# Tuning a nanobody against a ribonuclease P protein

The target is the ribonuclease P protein component from a Bacillota bacterium.

Target sequence: MKGYETLKKNWEFKETFSKGRSFFNKYFVLYVRPLSTKKGQLKVAFCVGKKLGCAVRRNKIKRQMRHAFLSFENQVKREVAVIVIARGKVEEIDFSLICASLRDLCVKAKLINA

Starting nanobody, numbered sequentially: QVQLQESGGGLVQAGGSLRLSCKASGIILSTNLITWYRQAPGKERELVALIIGERSPRTVDSVKGRFTISRDNVQNTVYLEMNNLKPEDTAVYYCNALNLLTFDDYWGQGTQVTVSS

Predicted complex (target, then binder):
């Protein structure tokens, strides 16, 4: 069973950016907003700015972010919407560092118990 | 056409202050994630401060208490107020705007800040 749903709708992005809390580190920005509509729900989106590369490169970065998040998503608090935005030179770091960096943000956001 | 124009850089002695400006045309800064980055010679570009919408500004720990990011919606301008400057703050400072719905992002050309000891 998938651990999360993809956050897709424009209004969901707007709500998360306007009402959510933000956290950041060297490579990523994370937004998190409480959900109250469905028990056990986790909605996630992975975003890469267009200046970080062509569509192929951006999709590769998104896949790496998705795989990294999946490695610990069962530890992530439910009933939230999460948007993760790649910033800076994410394509220059290895997968291990992507995992550590994303997990660090989830800990900072209290989505994972330390 | 979207343009971001940084200004306010220059040469200042350690302990001094500067106010950087990022003025936008073609987008509304209050609906974008605005980030200040800096890049010192021979170093990676690093995030310094960010502000989004109507939410509180945030800075990295190394400049906390010395740098403040703010916005003027009437002038469509974001500011980085830098106080108690240190030689390690010497860098080119860049403004970045990321549209949170389309993920179009834009960079300014940078403004040089030089802090002499």
């Amino acid at each position: 069973m998938k651990g999360y749903e993809t956050l897709k709708k424009n209004w969901e992005f707007k709500e998360t950016f306007s009402k959510g809390r933000s956290f950041f580190n060297k490579y990523f920005v994370l937004y998190v907003r409480p959900l109250s509509t469905k028990k056990g729900q986790l909605k996630v989106a992975f975003c890469v700015g267009k200046k970080l590369g062509c569509a192929v490169r951006r999709n590769k970065i998104k896949r790496q972010m998705r795989h990294a998040f999946l490695s610990f998503e069962n530890q992530v608090k439910r009933e939230v919407a999460v948007i993760v935005i790649a910033r800076g030179k994410v394509e220059e770091i290895d997968f291990s560092l992507i995992c550590a960096s994303l997990r660090d943000l989830c800990v900072k956001a209290k989505l994972i118990n330390a | 056409q979207v343009q971001l124009q940084e200004s306010g850089g220059g040469l200042v002695q350690a302990g001094g202050s500067l106010r950087l400006s990022c003025k936008a045309s073609g987008i509304i800064l209050s609906t974008n994630l605005i980030t200040w980055y800096r890049q010192a010679p021979g170093k990676e570009r690093e995030l310094v401060a960010l502000i989004i919408g109507e939410r509180s500004p945030r800075t990295v720990d190394s400049v906390k208490g010395r740098f403040t990011i703010s916005r003027d919606n009437v002038q469509n301008t974001v500011y980085l107020e830098m106080n108690n400057l240190k030689p390690e703050d010497t860098a080119v400072y860049y403004c970045n705007a990321l549209n949170l719905l389309t993920f179009d992002d834009y960079w300014g050309q940078g403004t040089q800040v030089t802090v002499s000891s």

Every structure and every change in binding here is computed, not measured.

## The three CDR loops

Q: The starting binder, our first incumbent, has no reliable pose, so its contacts are unknown. What verdict would you give Leu33Val in its CDR1 with Arg58Ser in its CDR2?

A: Neutral; predicted binding is flat. The smaller side chains leave the pose uncertain, and the incumbent stays.

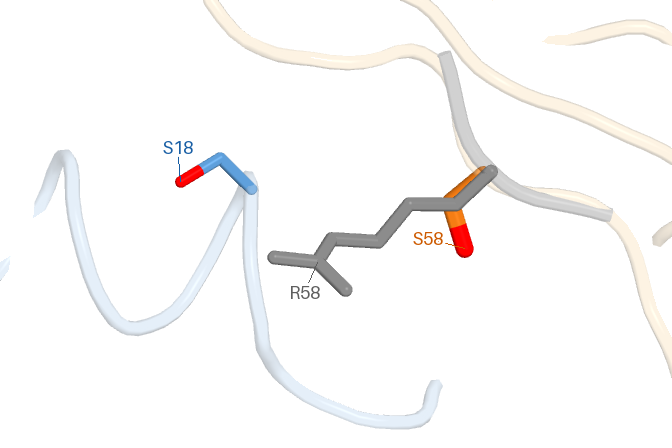
Arg58Ser near target Ser18, with the old binder laid onto the new pose; close-ups show old side chains gray, new ones orange and target residues blue. Here and below, any dashes link polar atoms that lie close in one sampled model; the text follows the consensus of the predictions, so the two can differ.

Q: What's the verdict on Leu98Ser, at a CDR3 position with no known partners?

A: Unfavourable, with weaker predicted binding. Losing hydrophobic surface may matter, but there is no dependable pose to show it.

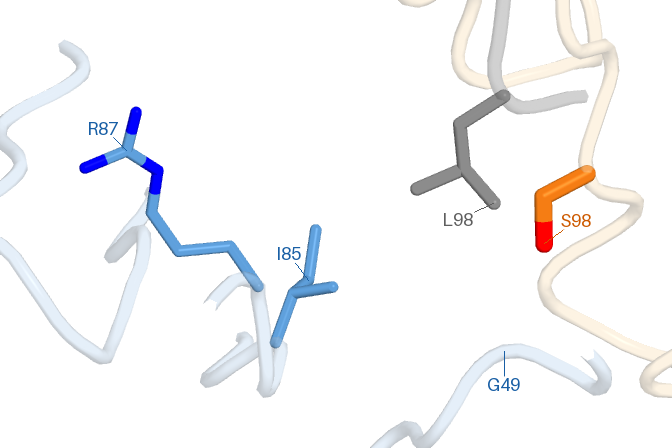
Leu98Ser with target Gly49, Ile85 and Arg87.

Q: Hypothetically, would Arg55Lys, in the still unplaced CDR2, make this binder worse or better?

A: Neither, by prediction. The positive charge survives, the docking remains unsettled, and we keep the incumbent.

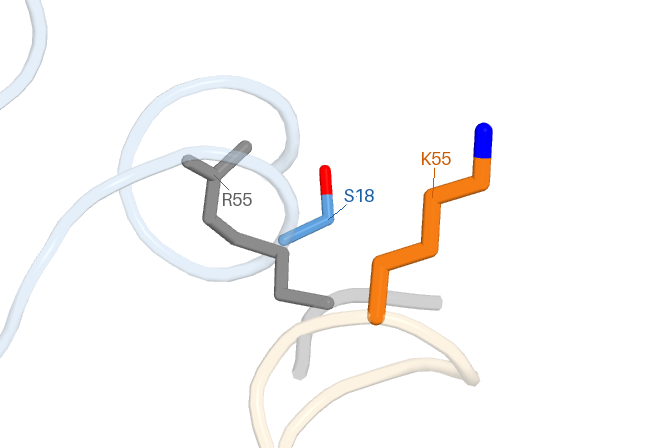
Arg55Lys near target Ser18, with the old binder laid onto the new pose.

Q: CDR3's contacts are still unknown. Does Asn96Ile with Leu98Ile damage binding?

A: It does; modelled binding suffers. One mutation removes a polar amide and the other moves a branch point, but without a pose neither can be singled out.

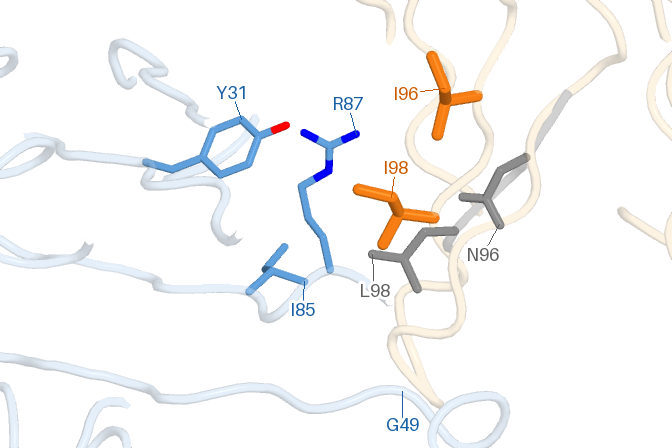
Asn96Ile and Leu98Ile with target Tyr31, Gly49, Ile85 and Arg87.

Q: Would replacing two unplaced leucines, through Leu50Pro in CDR2 and Leu100Phe in CDR3, improve our hit?

A: No, the prediction is a lateral change. No convincing pose emerges, and the incumbent holds.

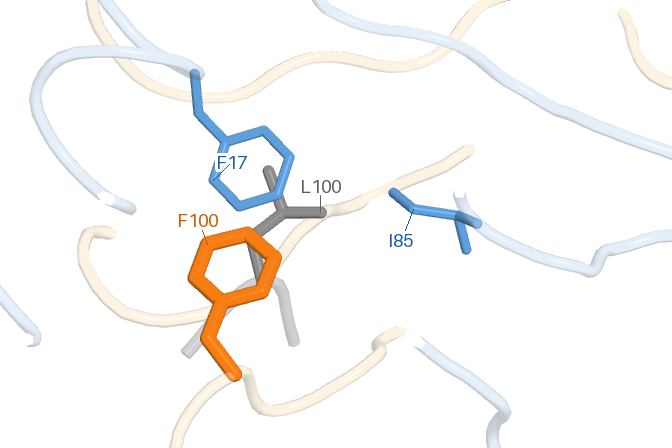
Leu100Phe with target Phe17 and Ile85.

## CDR2 and its neighbouring loops

Q: What verdict would you give Arg58Tyr with CDR3's Leu101Glu, both at positions without established contacts?

A: Unfavourable; predicted binding goes down. The binder remains unplaced, so the cause is unclear.

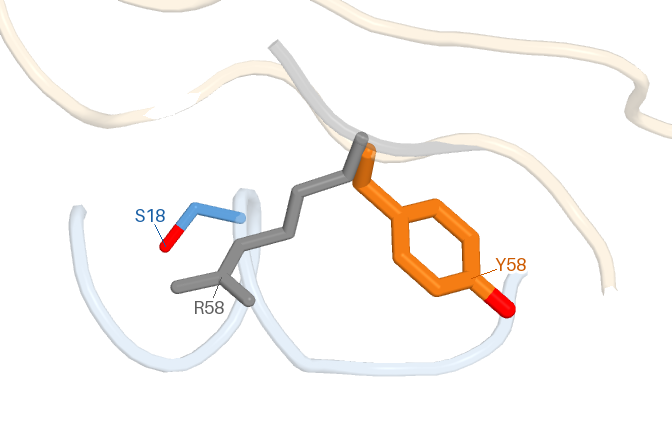
Arg58Tyr near target Ser18, with the old binder laid onto the new pose.

Q: With Arg58's partners still unknown, what's the verdict on Arg58Leu alone?

A: Unfavourable, with weaker computed binding and again no reliable pose. Simply making this position hydrophobic does not appear to help.

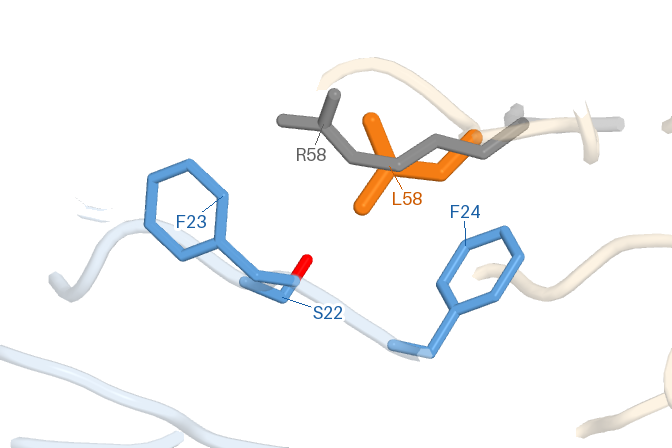
Arg58Leu with target Ser22, Phe23 and Phe24.

Q: Would Ile52Val with Arg58Asn, both in the unplaced CDR2, make the binder worse or better?

A: Better, by prediction, and this becomes the incumbent. A credible pose appears, with binder Val52 against target Phe17 and Tyr31. Binder Asn58 hydrogen-bonds to the side chain and backbone of target Ser22 and rests on Phe24. Shorter side chains may let CDR2 settle against the target's strands, though the two mutations share the credit.

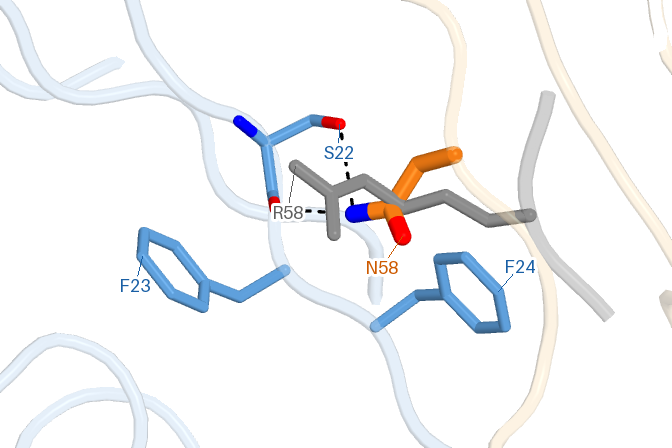
Arg58Asn with target Ser22, Phe23 and Phe24.

## The target's strands and nearby loops

Q: Binder Leu33 only grazes target Tyr31 and Ile85, while Ser56 in CDR2 has no lasting contact. Does Leu33Glu with Ser56Asn damage binding?

A: It doesn't; predicted binding improves, and both carry forward. Glu33 hydrogen-bonds to target Tyr31 and forms a salt bridge with Arg87, while Asn56 finds no steady partner. Binder Leu98 and Phe103 gain packing on target Arg87 and Ile85, respectively. Meanwhile, binder Leu101 leaves target Asn10, and binder Arg45 nears the like-charged target Lys51.

The glutamate is the likelier contributor, since its carboxylate serves two polar groups that leucine cannot, but this step does not isolate it.

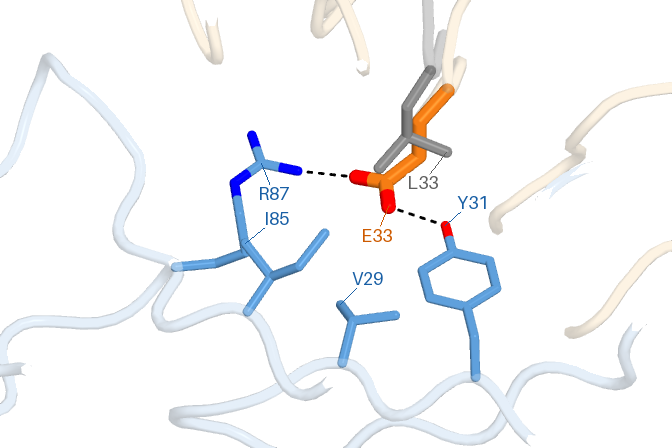
Leu33Glu with target Val29, Tyr31, Ile85 and Arg87.

Q: Phe103 in CDR3 lies against target Cys47 and Ile85, with a backbone-to-backbone hydrogen bond to Lys50. Would swapping the incumbent for the Phe103Met variant improve our hit?

A: Yes, a predicted improvement, so we adopt it. Met103 keeps those contacts and adds target Val48 and Gly49. A flexible chain probably follows this surface better than a rigid ring. Elsewhere, binder Arg55 gains packing and a hydrogen bond to the backbone at target Lys19, binder Leu101 meets target Lys14, and binder Arg45 moves away from target Lys51.

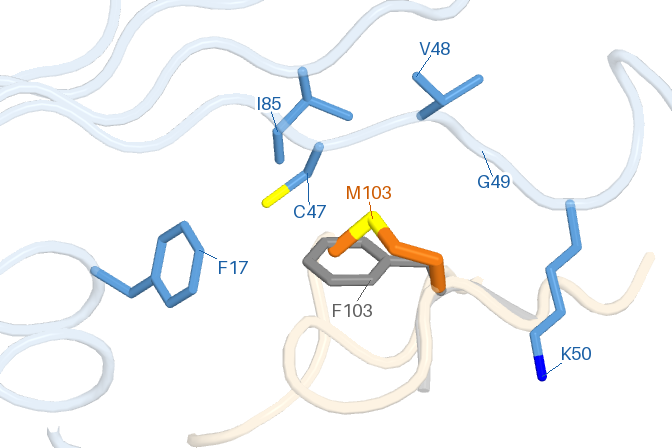
Phe103Met with target Phe17, Cys47, Val48, Gly49, Lys50 and Ile85.

Q: Binder Asn58 hydrogen-bonds to the backbone of target Ser22 and touches Phe24; Leu29 in CDR1 has no stable contact. What verdict would you give Leu29Phe with Asn58Pro?

A: Strongly favourable; predicted binding goes up sharply, giving a new incumbent. Pro58 loses the hydrogen bond but packs against target Ser22 and Phe24. Phe29 has no steady partner, and binder Leu101 leaves target Lys14. These contacts hardly explain so large a gain. Proline may stiffen CDR2 in a useful shape, or Phe29 may help from within the nanobody.

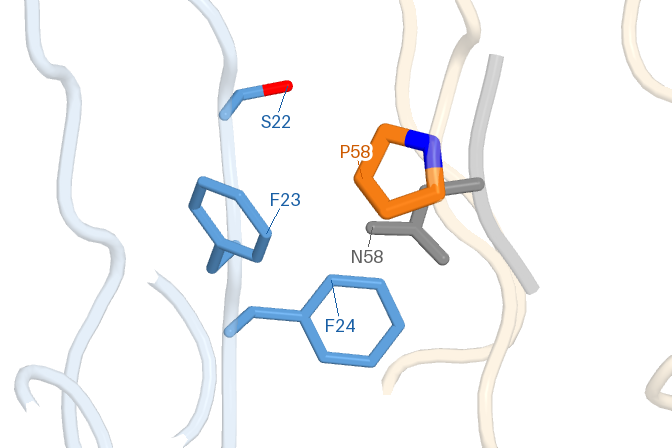
Asn58Pro with target Ser22, Phe23 and Phe24.

## The basic patch

Q: In CDR3, Asp104 packs against and salt-bridges target Lys50, while Asp105 bridges Lys51 and Arg87. What's the verdict on Asp104Tyr with Asp105Glu?

A: Neutral. Predicted binding is about the same, and the incumbent stays. Tyr104 keeps the packing without the salt bridge, and binder Thr102 loses its backbone hydrogen bond to target Lys50. Glu105 keeps both bridges and adds packing on target Lys51. Gains and losses may cancel, or the Lys50 bridge may contribute little.

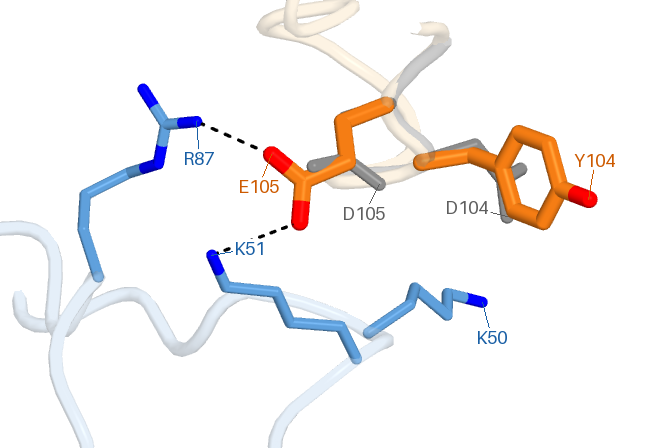
Asp104Tyr and Asp105Glu with target Lys50, Lys51 and Arg87.

## The Phe24 and Ile85 surfaces

Q: Binder Pro58 sits on target Ser22 and Phe24, and binder Thr102 makes a backbone hydrogen bond to target Lys50. Would Pro58Phe with Thr102Asp make the binder worse or better?

A: Much worse, by prediction, and the pose becomes unreliable. Phenylalanine may crowd the site or forfeit proline's rigidity, but the aspartate could also be responsible.

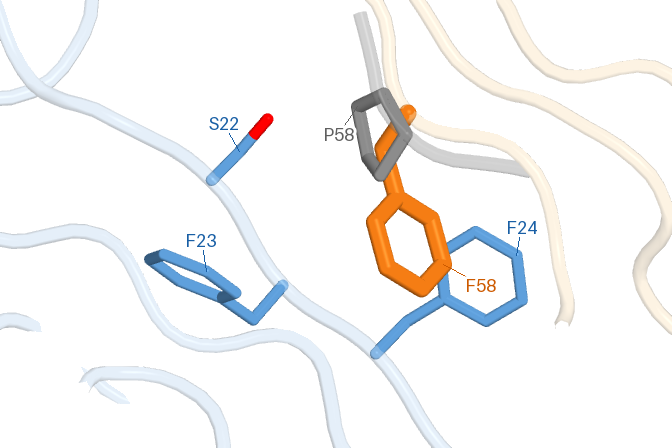
Pro58Phe with target Ser22, Phe23 and Phe24, the variant laid onto the earlier design's pose.

Q: Binder Leu50 covers target Phe24 and Val29, alongside Pro58 on Ser22 and Phe24. Does Leu50Gly with Pro58Leu damage binding?

A: It does; modelled binding suffers badly. Gly50 only brushes target Phe24, probably leaving a gap. Leu58 adds target Phe23, and binder Leu101 regains target Lys14. However, binder Glu44 and Asp105 lose salt bridges to target Lys26 and Arg87, respectively, and binder Arg55 loses its hydrogen bond to target Lys19. Such scattered losses suggest the whole binder shifts.

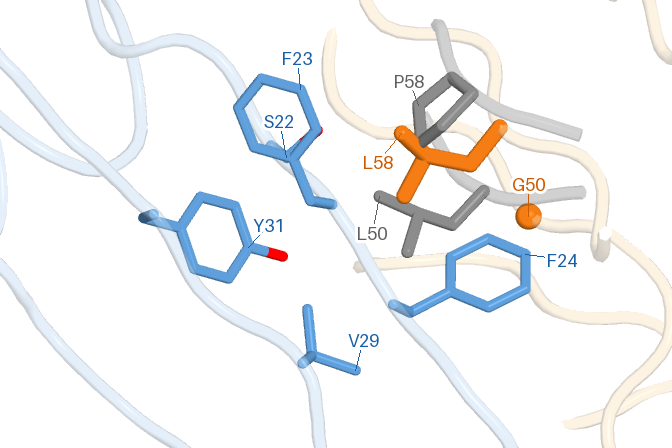
Leu50Gly and Pro58Leu with target Ser22, Phe23, Phe24, Val29 and Tyr31.

Q: Binder Leu98 rests on target Ile85 and Arg87, and binder Leu100 on target Phe17. Would the Leu98Ser and Leu100Val variant improve our hit?

A: No, it is a large predicted setback. Val100 still reaches target Phe17. Ser98 trades its packing for a hydrogen bond to target Arg87, which loses its hydrogen bond with binder Asn96 and its salt bridge with Asp105. Leu98 plausibly holds that arginine in place for its partners. Leu98Ser also hurt on its own earlier, making it the stronger suspect.

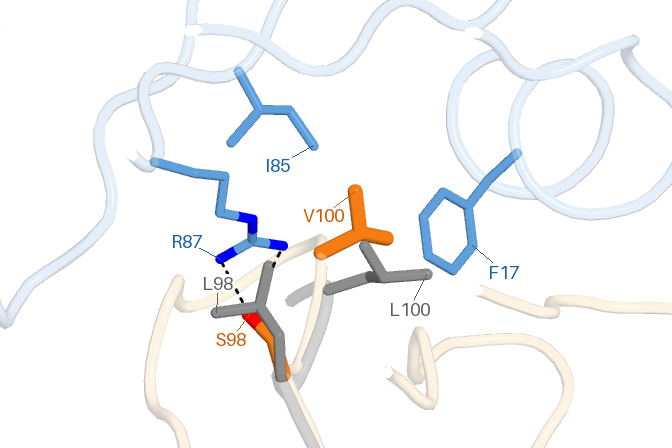
Leu98Ser and Leu100Val with target Phe17, Ile85 and Arg87.

Q: Ile34 in CDR1 makes no consistent target contact, while Pro58 touches target Ser22 and Phe24. What verdict would you give Ile34Met with Pro58Arg?

A: Strongly unfavourable; predicted binding drops steeply. Met34 has no steady partner. Arg58 packs along target Ser22, Phe23 and Phe24 and hydrogen-bonds to Ser22's backbone, but brings its positive charge near target Arg21. Binder Arg55 also lets go of target Lys19. Repulsion and lost rigidity may outweigh the added contacts, though Met34 could disturb the nanobody's own packing.

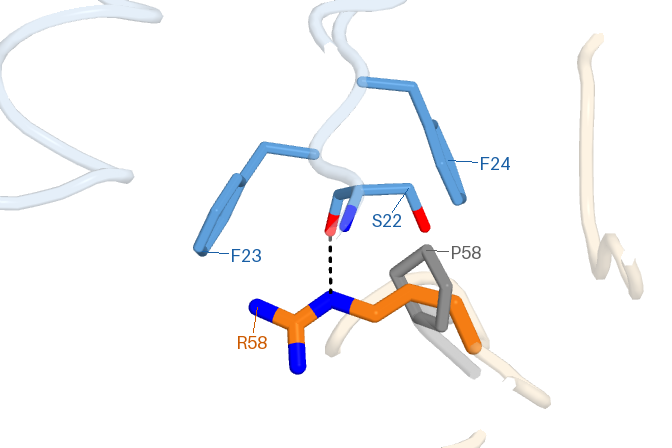
Pro58Arg with target Ser22, Phe23 and Phe24.

## What this target wants

The best design carries Leu29Phe, Leu33Glu, Ile52Val, Ser56Asn, Arg58Pro and Phe103Met. It has a confidently modelled interface and is predicted to bind far better than the start.

Final sequence: QVQLQESGGGLVQAGGSLRLSCKASGIIFSTNEITWYRQAPGKERELVALIVGERNPPTVDSVKGRFTISRDNVQNTVYLEMNNLKPEDTAVYYCNALNLLTMDDYWGQGTQVTVSS

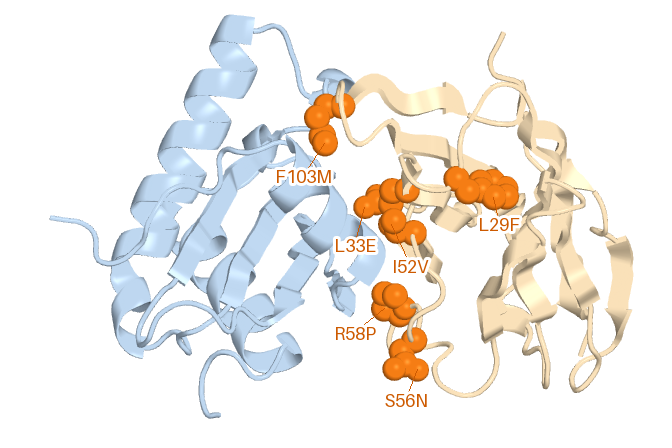
The final complex, with the target pale blue, the binder pale orange and side chains that differ from the start as orange spheres.

The predictions favour acidic and polar partners for the target's basic residues. Target Arg87 is the hub, meeting binder Glu33, Tyr37, Asn96 and Asp105, with Leu98 packed against it. Binder Glu44, Asp104 and Asp105 pair with target Lys26, Lys50 and Lys51, respectively, although Tyr104 with Glu105 serves about as well.

They also favour well-fitted hydrophobic side chains. Binder Leu47, Leu50, Pro58 and Val60 surround target Phe24, Val52 meets target Tyr31, and Leu100 covers target Phe17. Flexible Met103 is preferred to phenylalanine over target Cys47, Val48 and Ile85.

The changes to avoid are serine at binder position 98 and, on the evidence of paired mutations, glycine at 50 or a bulky or positive replacement for Pro58.